The target is a STAS domain-containing protein from Mycobacteriaceae.

Target sequence: MPTISVARRTTTAAHDHVRAQFDTQWLWPATAVVNVHGELDASNAAELSENGTQHARPSGQLVLDMTAVRFFGACCFACLHTINVRCAGANIDWVLIPGGAVSRVLRICDPEGTLPVSTDLPAALTQLRSQPRQLELVDLDR

Starting minibinder sequence: EIKELAEAVLSLLKELKNMNSKEKKILYSLALKLWKTMQKILKDDDDNSEEYFKIIKDAMEAVENN

Structure prediction before any mutation:
């Protein structure tokens, strides 16, 4: 016998079990800094792709700070490349600050260092001013 | 590790569905590079990786046939 509380699929759907959180800071004139917290795996990978670029402005800059990520499944690696191609398409210069969990995956899956990576926010901002883009979009005629 | 490479390849192939043709070429090329890295590892250590090899081989063929 289902109860009225079982019919509350809104409780299940609205249940605030957030395994990853995204906080956006804005730096003048056009830099979005997205801080990612928690755990990322196959069940919430799409949130990274969507929330990573959601607030970045076309022709602006984005810093994706993942140093507070405690777990990063290799299945989320593709999301970083999705962000990379989306930024290239919108003329957004971006830099990733991976932290420990993401770095482990990058060492295995991106050993050649094709994603734009920095160590902390000051370094990332300096990198955005001097090396705004490192995506190899045009070099895929293999 | 082979498991991480396999998950990365499969996730890249899954992302192709959400991409235009230019973006598909980029991600597919990356998936191929990771697949080649996996094949080198399988050549050196065949124990627990044969299952991943079969799954990814079938997935790569399915994408190529689309």
């Amino acid at each position: 016998m289902p109860t009225i509380s079982v019919a509350r699929r809104t409780t299940t759907a609205a249940h605030d079990h957030v395994r990853a959180q995204f906080d956006t800071q804005w730096l003048w004139p056009a830099t979005a800094v997205v801080n990612v917290h928690g755990e990322l795996d196959a069940s919430n990978a799409a949130e990274l792709s969507e929330n990573g670029t959601q607030h970045a402005r076309p022709s602006g800059q984005l810093v994706l700070d993942m140093t507070a990520v405690r777990f990063f499944g290799a299945c989320c690696f593709a999301c970083l490349h999705t962000i990379n191609v989306r930024c290239a398409g919108a003329n957004i210069d971006w830099v990733l600050i991976p932290g420990g969990a993401v770095s482990r995956v990058l060492r295995i899956c991106d050993p050649e260092g094709t994603l734009p990576v920095s160590t902390d926010l000051p370094a990332a901002l300096t990198q955005l001013r001097s090396q705004p883009r490192q995506l190899e979009l045009v070099d895929l005629d293999r | 590790e082979i498991k991480e490479l396999a998950e990365a390849v499969l996730s890249l192939l899954k992302e192709l569905k959400n991409m235009n043709s230019k973006e598909k070429k980029i991600l597919y090329s990356l998936a191929l590079k990771l697949w080649k890295t996996m094949q080198k590892i399988l050549k050196d250590d065949d124990d627990n990786s044969e299952e991943y090899f079969k799954i990814i081989k079938d997935a790569m063929e399915a994408v190529e046939n689309n």

Nothing here was tested at the bench: all structures and all effects on binding are a model's predictions.

Trial 1, M19→Y, is predicted to weaken binding. The binder's M19, in the loop after helix 1, rests against the target's T82. Tyrosine keeps that contact and adds a hydrogen bond, but the binder's E15 loses its own hydrogen bond to T82, and both N18 and E23 let go of the target's R86. The ring probably disturbs more polar interactions than it repays. The starting design remains the baseline.

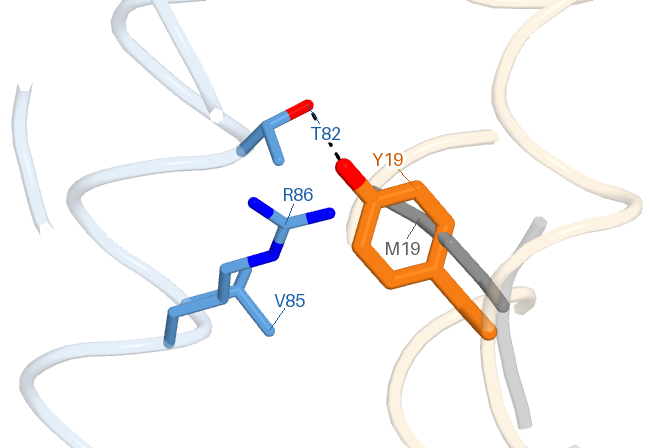
M19→Y beside the target's T82, V85 and R86, with the old side chain gray, the new one orange and target residues blue. Dashes in these pictures mark polar contacts in a single prediction; a bond that most other predictions lack is treated as absent in the text.

In trial 2, T37→R leaves predicted binding about the same. Threonine at this helix 2 position has no steady contact, whereas the longer arginine reaches the target's P111. That touch alone seems to be worth little, and the replacement is not kept.

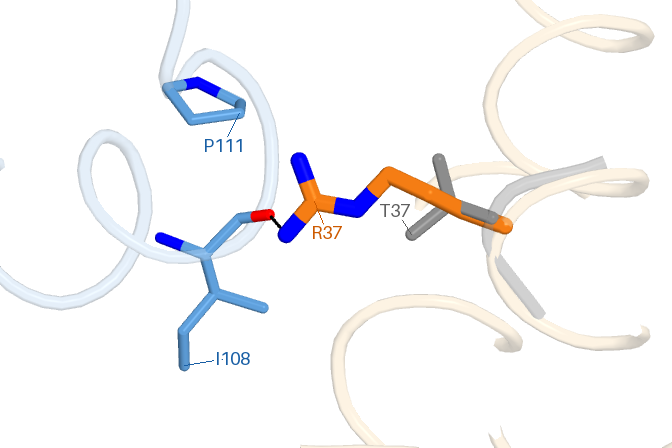
T37→R with the target's I108 and P111.

L30→T, in trial 3, makes no appreciable difference to predicted binding. Both side chains lie against the target's H81 from helix 2, and with threonine present the binder's L12 also reaches H81. The site apparently tolerates a smaller, more polar residue, but the baseline keeps leucine.

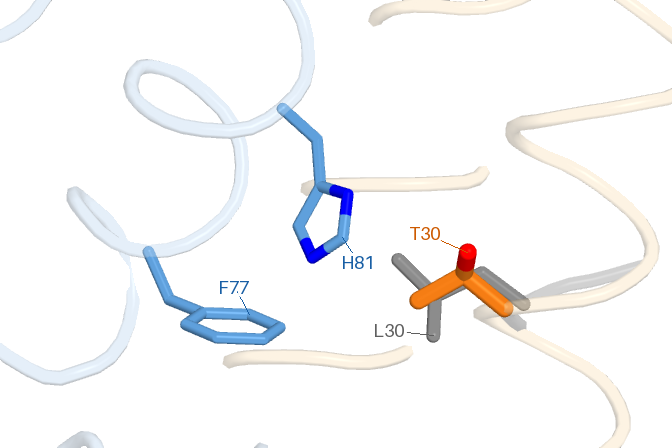
L30→T near the target's F77 and H81.

Trial 4 makes D44→E, and predicted binding is essentially unchanged. This binder loop position keeps its negative charge and has no lasting contact with the target in either form. D44 stays.

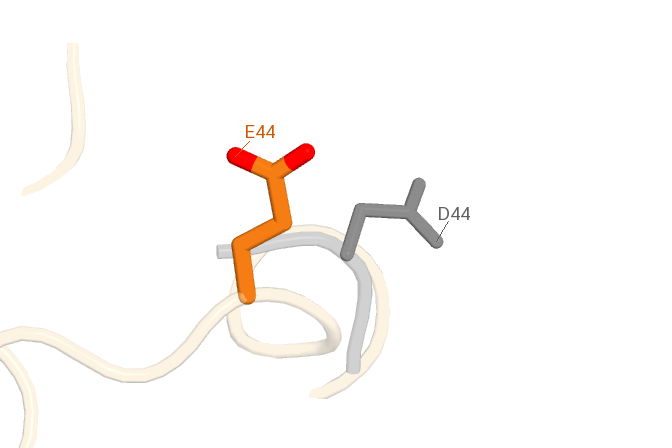
D44→E, with no target residue near enough to draw.

Trial 5, L12→F + S29→M + T37→R, is predicted to strengthen binding. In helix 1, L12 meets the target's F77 and A78; phenylalanine covers these and H81 too, a broad ring suiting a patch with aromatic side chains. In helix 2, S29 only grazes the target's L140, and methionine finds no steady partner. R37 again reaches P111 and now also hydrogen-bonds to the target's I108 backbone. The binder's S11 shifts its hydrogen bond from the backbone of C75 to that of A78, while E15 gains a hydrogen bond to S49 and contact with A78.

F12 is a plausible contributor, since T37→R did little alone, but the effects cannot be separated. All three replacements enter the baseline.

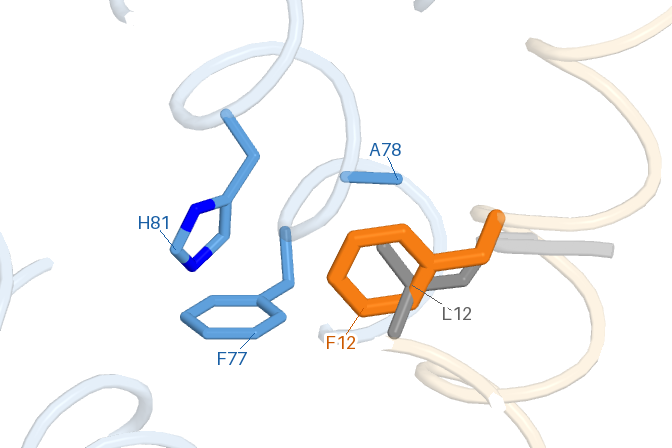
L12→F against the target's F77, A78 and H81.

With S11→G + L27→M, trial 6 is predicted to strengthen binding. Glycine gives up serine's contact with the target's C75 and its hydrogen bond to A78, and the binder's A8 eases away from F77 and C109. On helix 2, position 27 moves from the target's V85 to H81 and T82. Flexible methionine may fit that surface better, or removing the serine may let helix 1 settle differently; the contacts do not decide. Both replacements are carried forward.

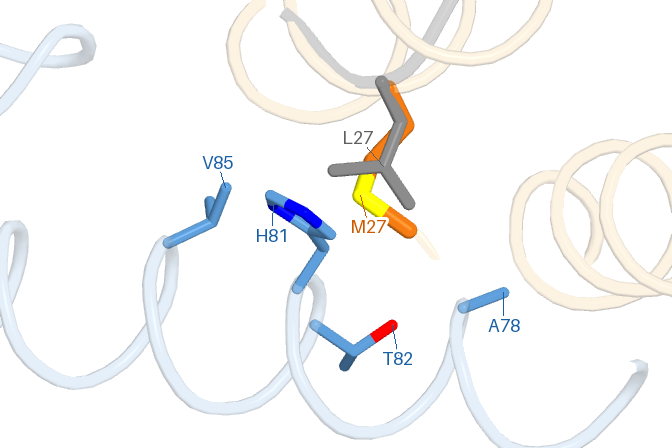
L27→M among the target's A78, H81, T82 and V85.

Trial 7 combines F12→V + L34→V and is predicted to weaken binding. Valine at 12 reaches only the target's A78, losing F77 and H81. Valine at 34, in helix 2, hardly meets F77 and C109, which leucine contacts well. The binder's A8 and L30 pick up F77, but K14 loses a hydrogen bond to the backbone of the target's A42. Shortening both side chains probably leaves this hydrophobic patch underfilled, and the baseline stands.

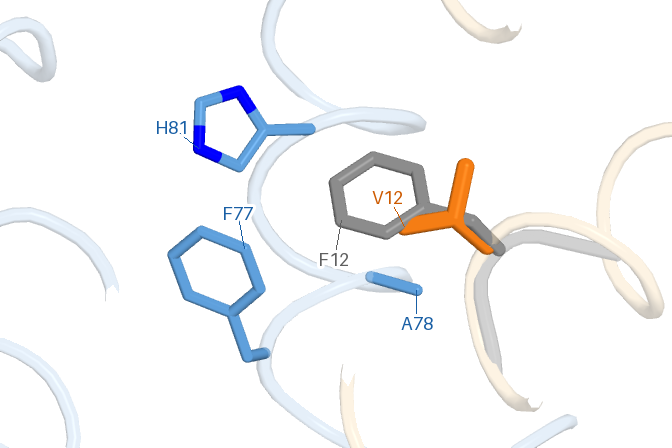
F12→V facing the target's F77, A78 and H81.

In trial 8, E4→Y + F12→S + M19→N is predicted to weaken binding greatly. Near the start of helix 1, E4 touches the target's A74 and I108 and forms a salt bridge with R104. Tyrosine extends the contact to V105 but cannot pair charges. Serine at 12 retains just a faint touch on A78, and asparagine at 19 only brushes T82 and R86. New contacts from the binder's M27 to A78 and L30 to F77 apparently cannot offset these losses, and nothing is kept.

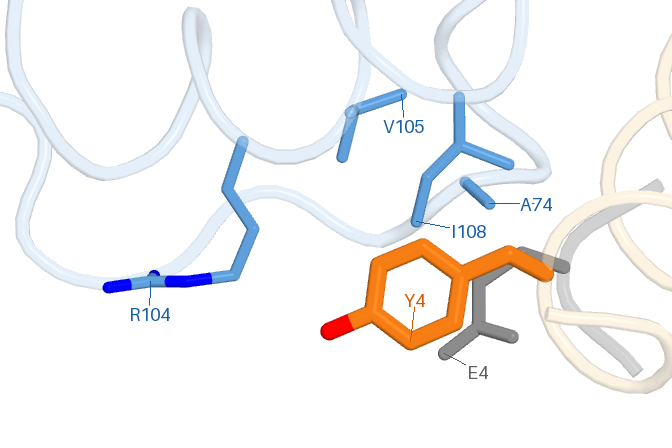
E4→Y with the target's A74, R104, V105 and I108.

F12→W + N18→Q + L34→I, trial 9, is predicted to weaken binding sharply. Tryptophan touches the same target residues as phenylalanine: F77, A78 and H81. At the end of helix 1, position 18 loses its backbone hydrogen bond to the target's R86. Isoleucine at 34 leaves F77 and scarcely reaches C109, and the binder's K14 again releases A42. The larger ring may displace its neighbours, or isoleucine's early branch may fit poorly, but no replacement is tested alone. The baseline holds.

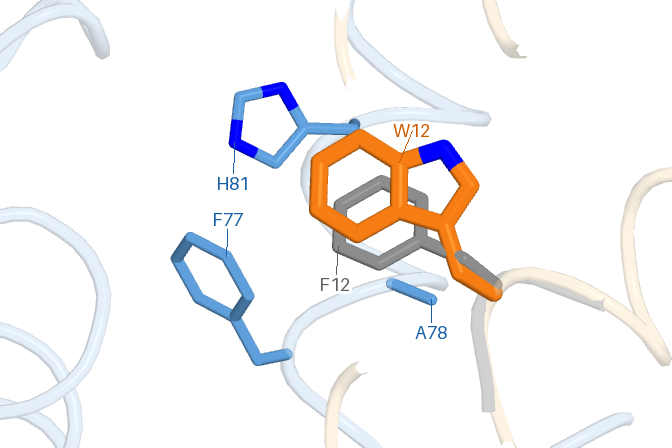
F12→W beside the target's F77, A78 and H81.

For trial 10, F12→V + I26→L, the prediction is weaker binding. Position 26, in helix 2, contacts the target's V85 with either side chain. Valine at 12 again loses F77 and H81, and the binder's K14 loses its hydrogen bond. Because this repeats the pattern of trial 7 with L34 intact, the missing ring is the likelier cause. Neither replacement is retained.

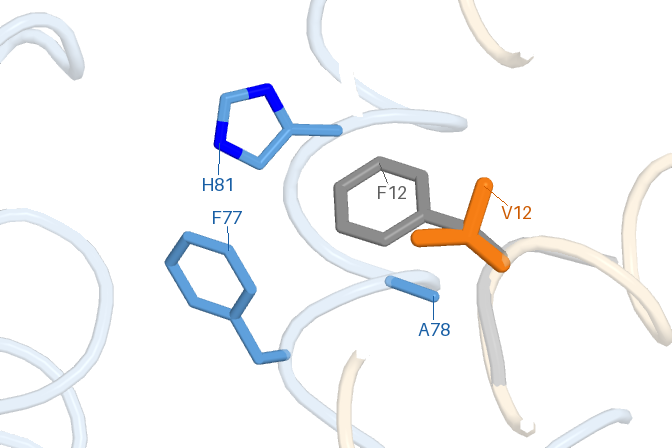
F12→V with the target's F77, A78 and H81.

Trial 11, A8→L + K22→Y, is predicted to weaken binding severely. The model cannot place this variant on the target with confidence, so its contacts are unknown. In the baseline, K22 of helix 2 has no steady partner, while A8 of helix 1 lightly touches the target's A74, C75, F77, A78 and C109. Leucine may be too large for that enclosed space, though an effect of the tyrosine cannot be excluded. Both are dropped.

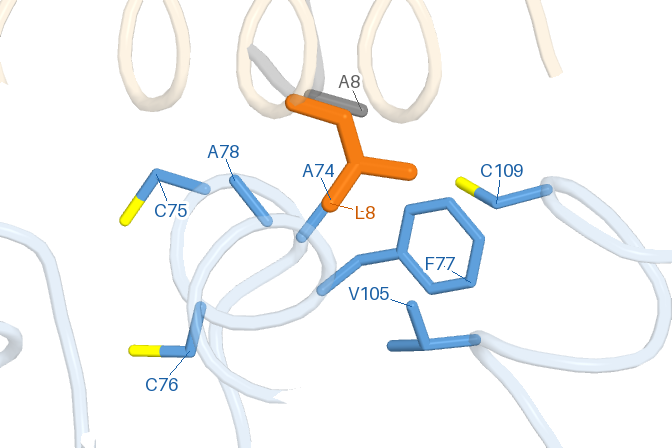
A8→L laid onto the earlier design's pose, amid the target's A74, C75, C76, F77, A78, V105 and C109.

L42→K, in trial 12, is predicted to strengthen binding. Neither leucine nor lysine at this binder loop position makes steady contact with the target, so the contacts do not explain the gain. Lysine generally suits a solvent-facing site, and the effect may be indirect. K42 joins the baseline.

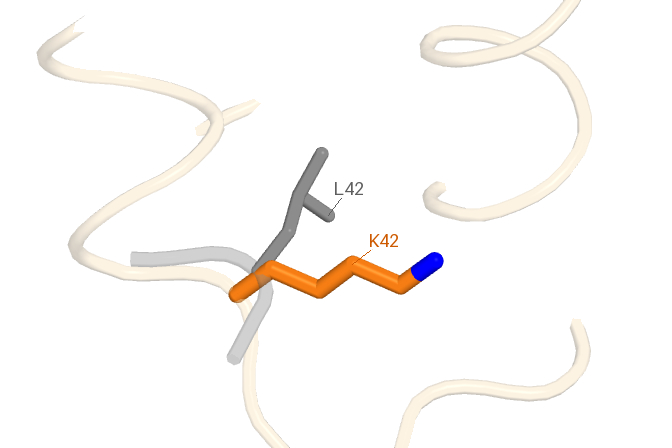
L42→K, with no target residue within drawing range.

Trial 13 pairs E4→A + E15→M, which is predicted to weaken binding. Alanine keeps contact with the target's I108 but gives up A74 and the salt bridge to R104. E15, in helix 1, hydrogen-bonds to the target's S49 and T82 while lying against A78 and C79; methionine merely touches T82. Both glutamates have polar partners that nonpolar side chains cannot satisfy, so either loss could matter. The glutamates stay.

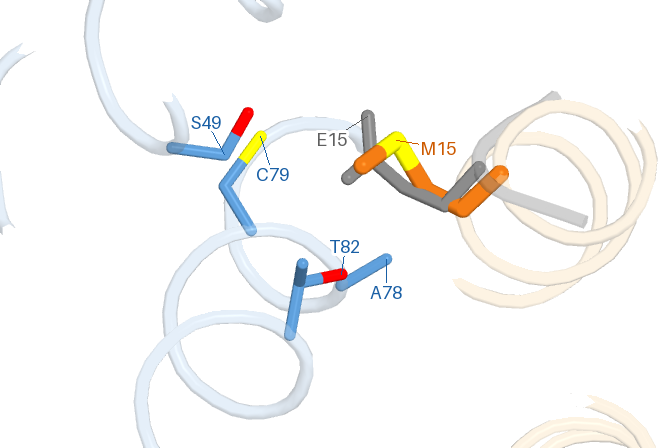
E15→M near the target's S49, A78, C79 and T82.

In trial 14, R37→H has little effect on predicted binding. Arginine hydrogen-bonds to the backbone of the target's I108 and C109 and touches P111, whereas histidine only skims I108. As trial 2 also suggests, contacts from this position seem to add little. The baseline keeps R37.

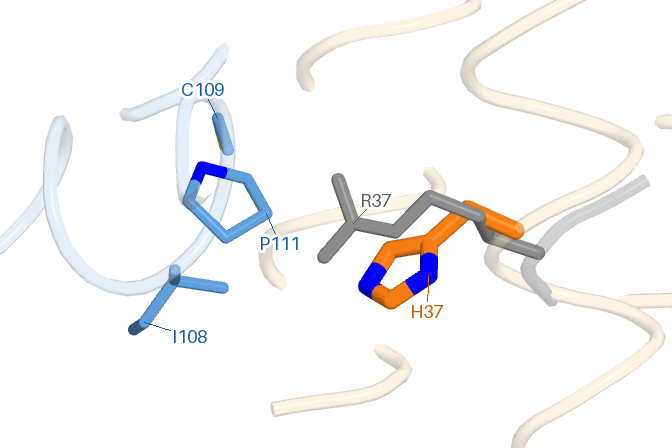
R37→H with the target's I108, C109 and P111.

Trial 15, A8→V + E15→M + E23→Q, is predicted to weaken binding by a wide margin. Valine presses against the target's A74, F77 and C109, but the binder's E7 loses A74 and L34 loses F77, as though the extra bulk wedges the surfaces apart. That reading would also fit trial 11. Methionine at 15 touches only C79, without glutamate's hydrogen bonds. Neutral glutamine at 23, in helix 2, keeps the target's V85 but loses the salt bridge to R86, and N18 releases R86 as well. Any of these could contribute, and none is kept.

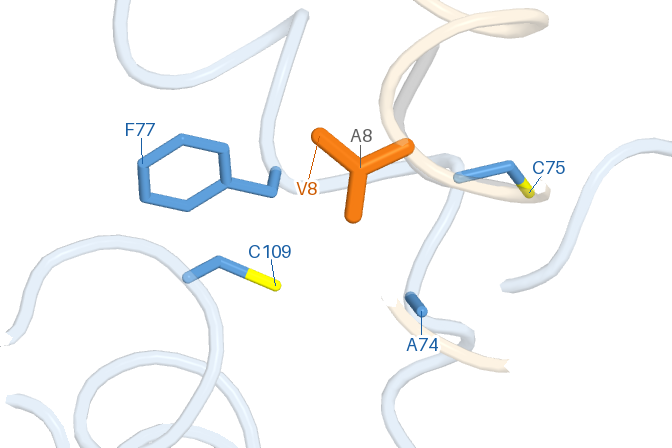
A8→V against the target's A74, C75, F77 and C109.

Trial 16, E4→D + F12→S, is predicted to weaken binding. Aspartate preserves the contacts with the target's A74 and I108 and the salt bridge to R104. Serine abandons F77 and H81 and hardly reaches A78, making the lost ring the more probable cause. The baseline is unchanged.

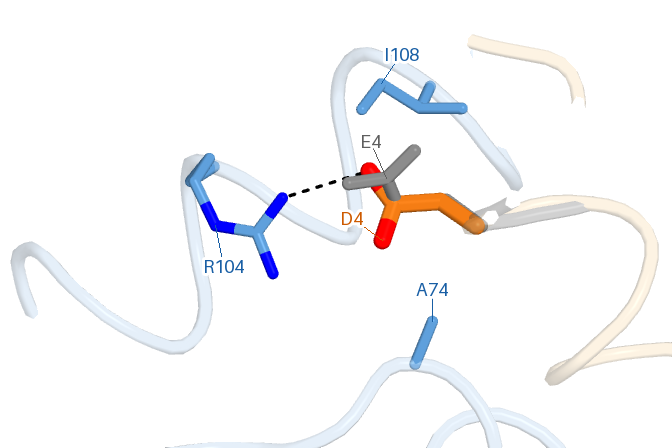
E4→D beside the target's A74, R104 and I108.

The best design is the one from trial 12, carrying S11→G + L12→F + L27→M + S29→M + T37→R + L42→K. Its interface is modelled with confidence, and it is predicted to bind much more strongly than the starting design.

Final sequence: EIKELAEAVLGFLKELKNMNSKEKKIMYMLALKLWKRMQKIKKDDDDNSEEYFKIIKDAMEAVENN

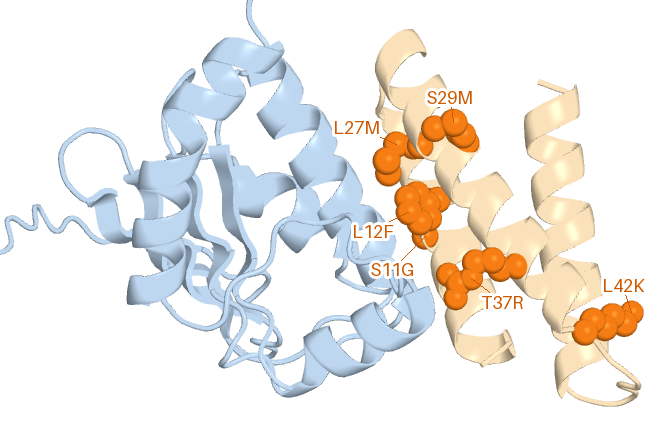
The whole final complex, with the target pale blue, the binder pale orange and side chains that differ from the start as orange spheres.

The predictions favor a binder that covers the target's F77, A78 and H81 with well-fitted hydrophobic side chains. Phenylalanine at binder position 12 appears central, with L34 beside F77, M27 against H81 and T82, M19 against T82, and L5 against I108 and C109. Small residues appear to suit positions 8 and 11, where helix 1 runs close to the target.

Around this core, the predictions favor polar partners: an acidic residue at binder position 4 for the target's R104, E15 for S49 and T82, and E23 and the N18 backbone for R86. The final model also links the binder's K14 to the A42 backbone and K33 to E112, though neither residue was varied. Positions 30, 37 and 44 tolerate the alternatives tried, and lysine is preferred to leucine at 42.

The predictions disfavor tyrosine at 19 and, with less certainty because these replacements came in combinations, shrinking or enlarging F12, adding bulk at 8, putting valine or isoleucine at 34, and removing the charges at 4, 15 and 23.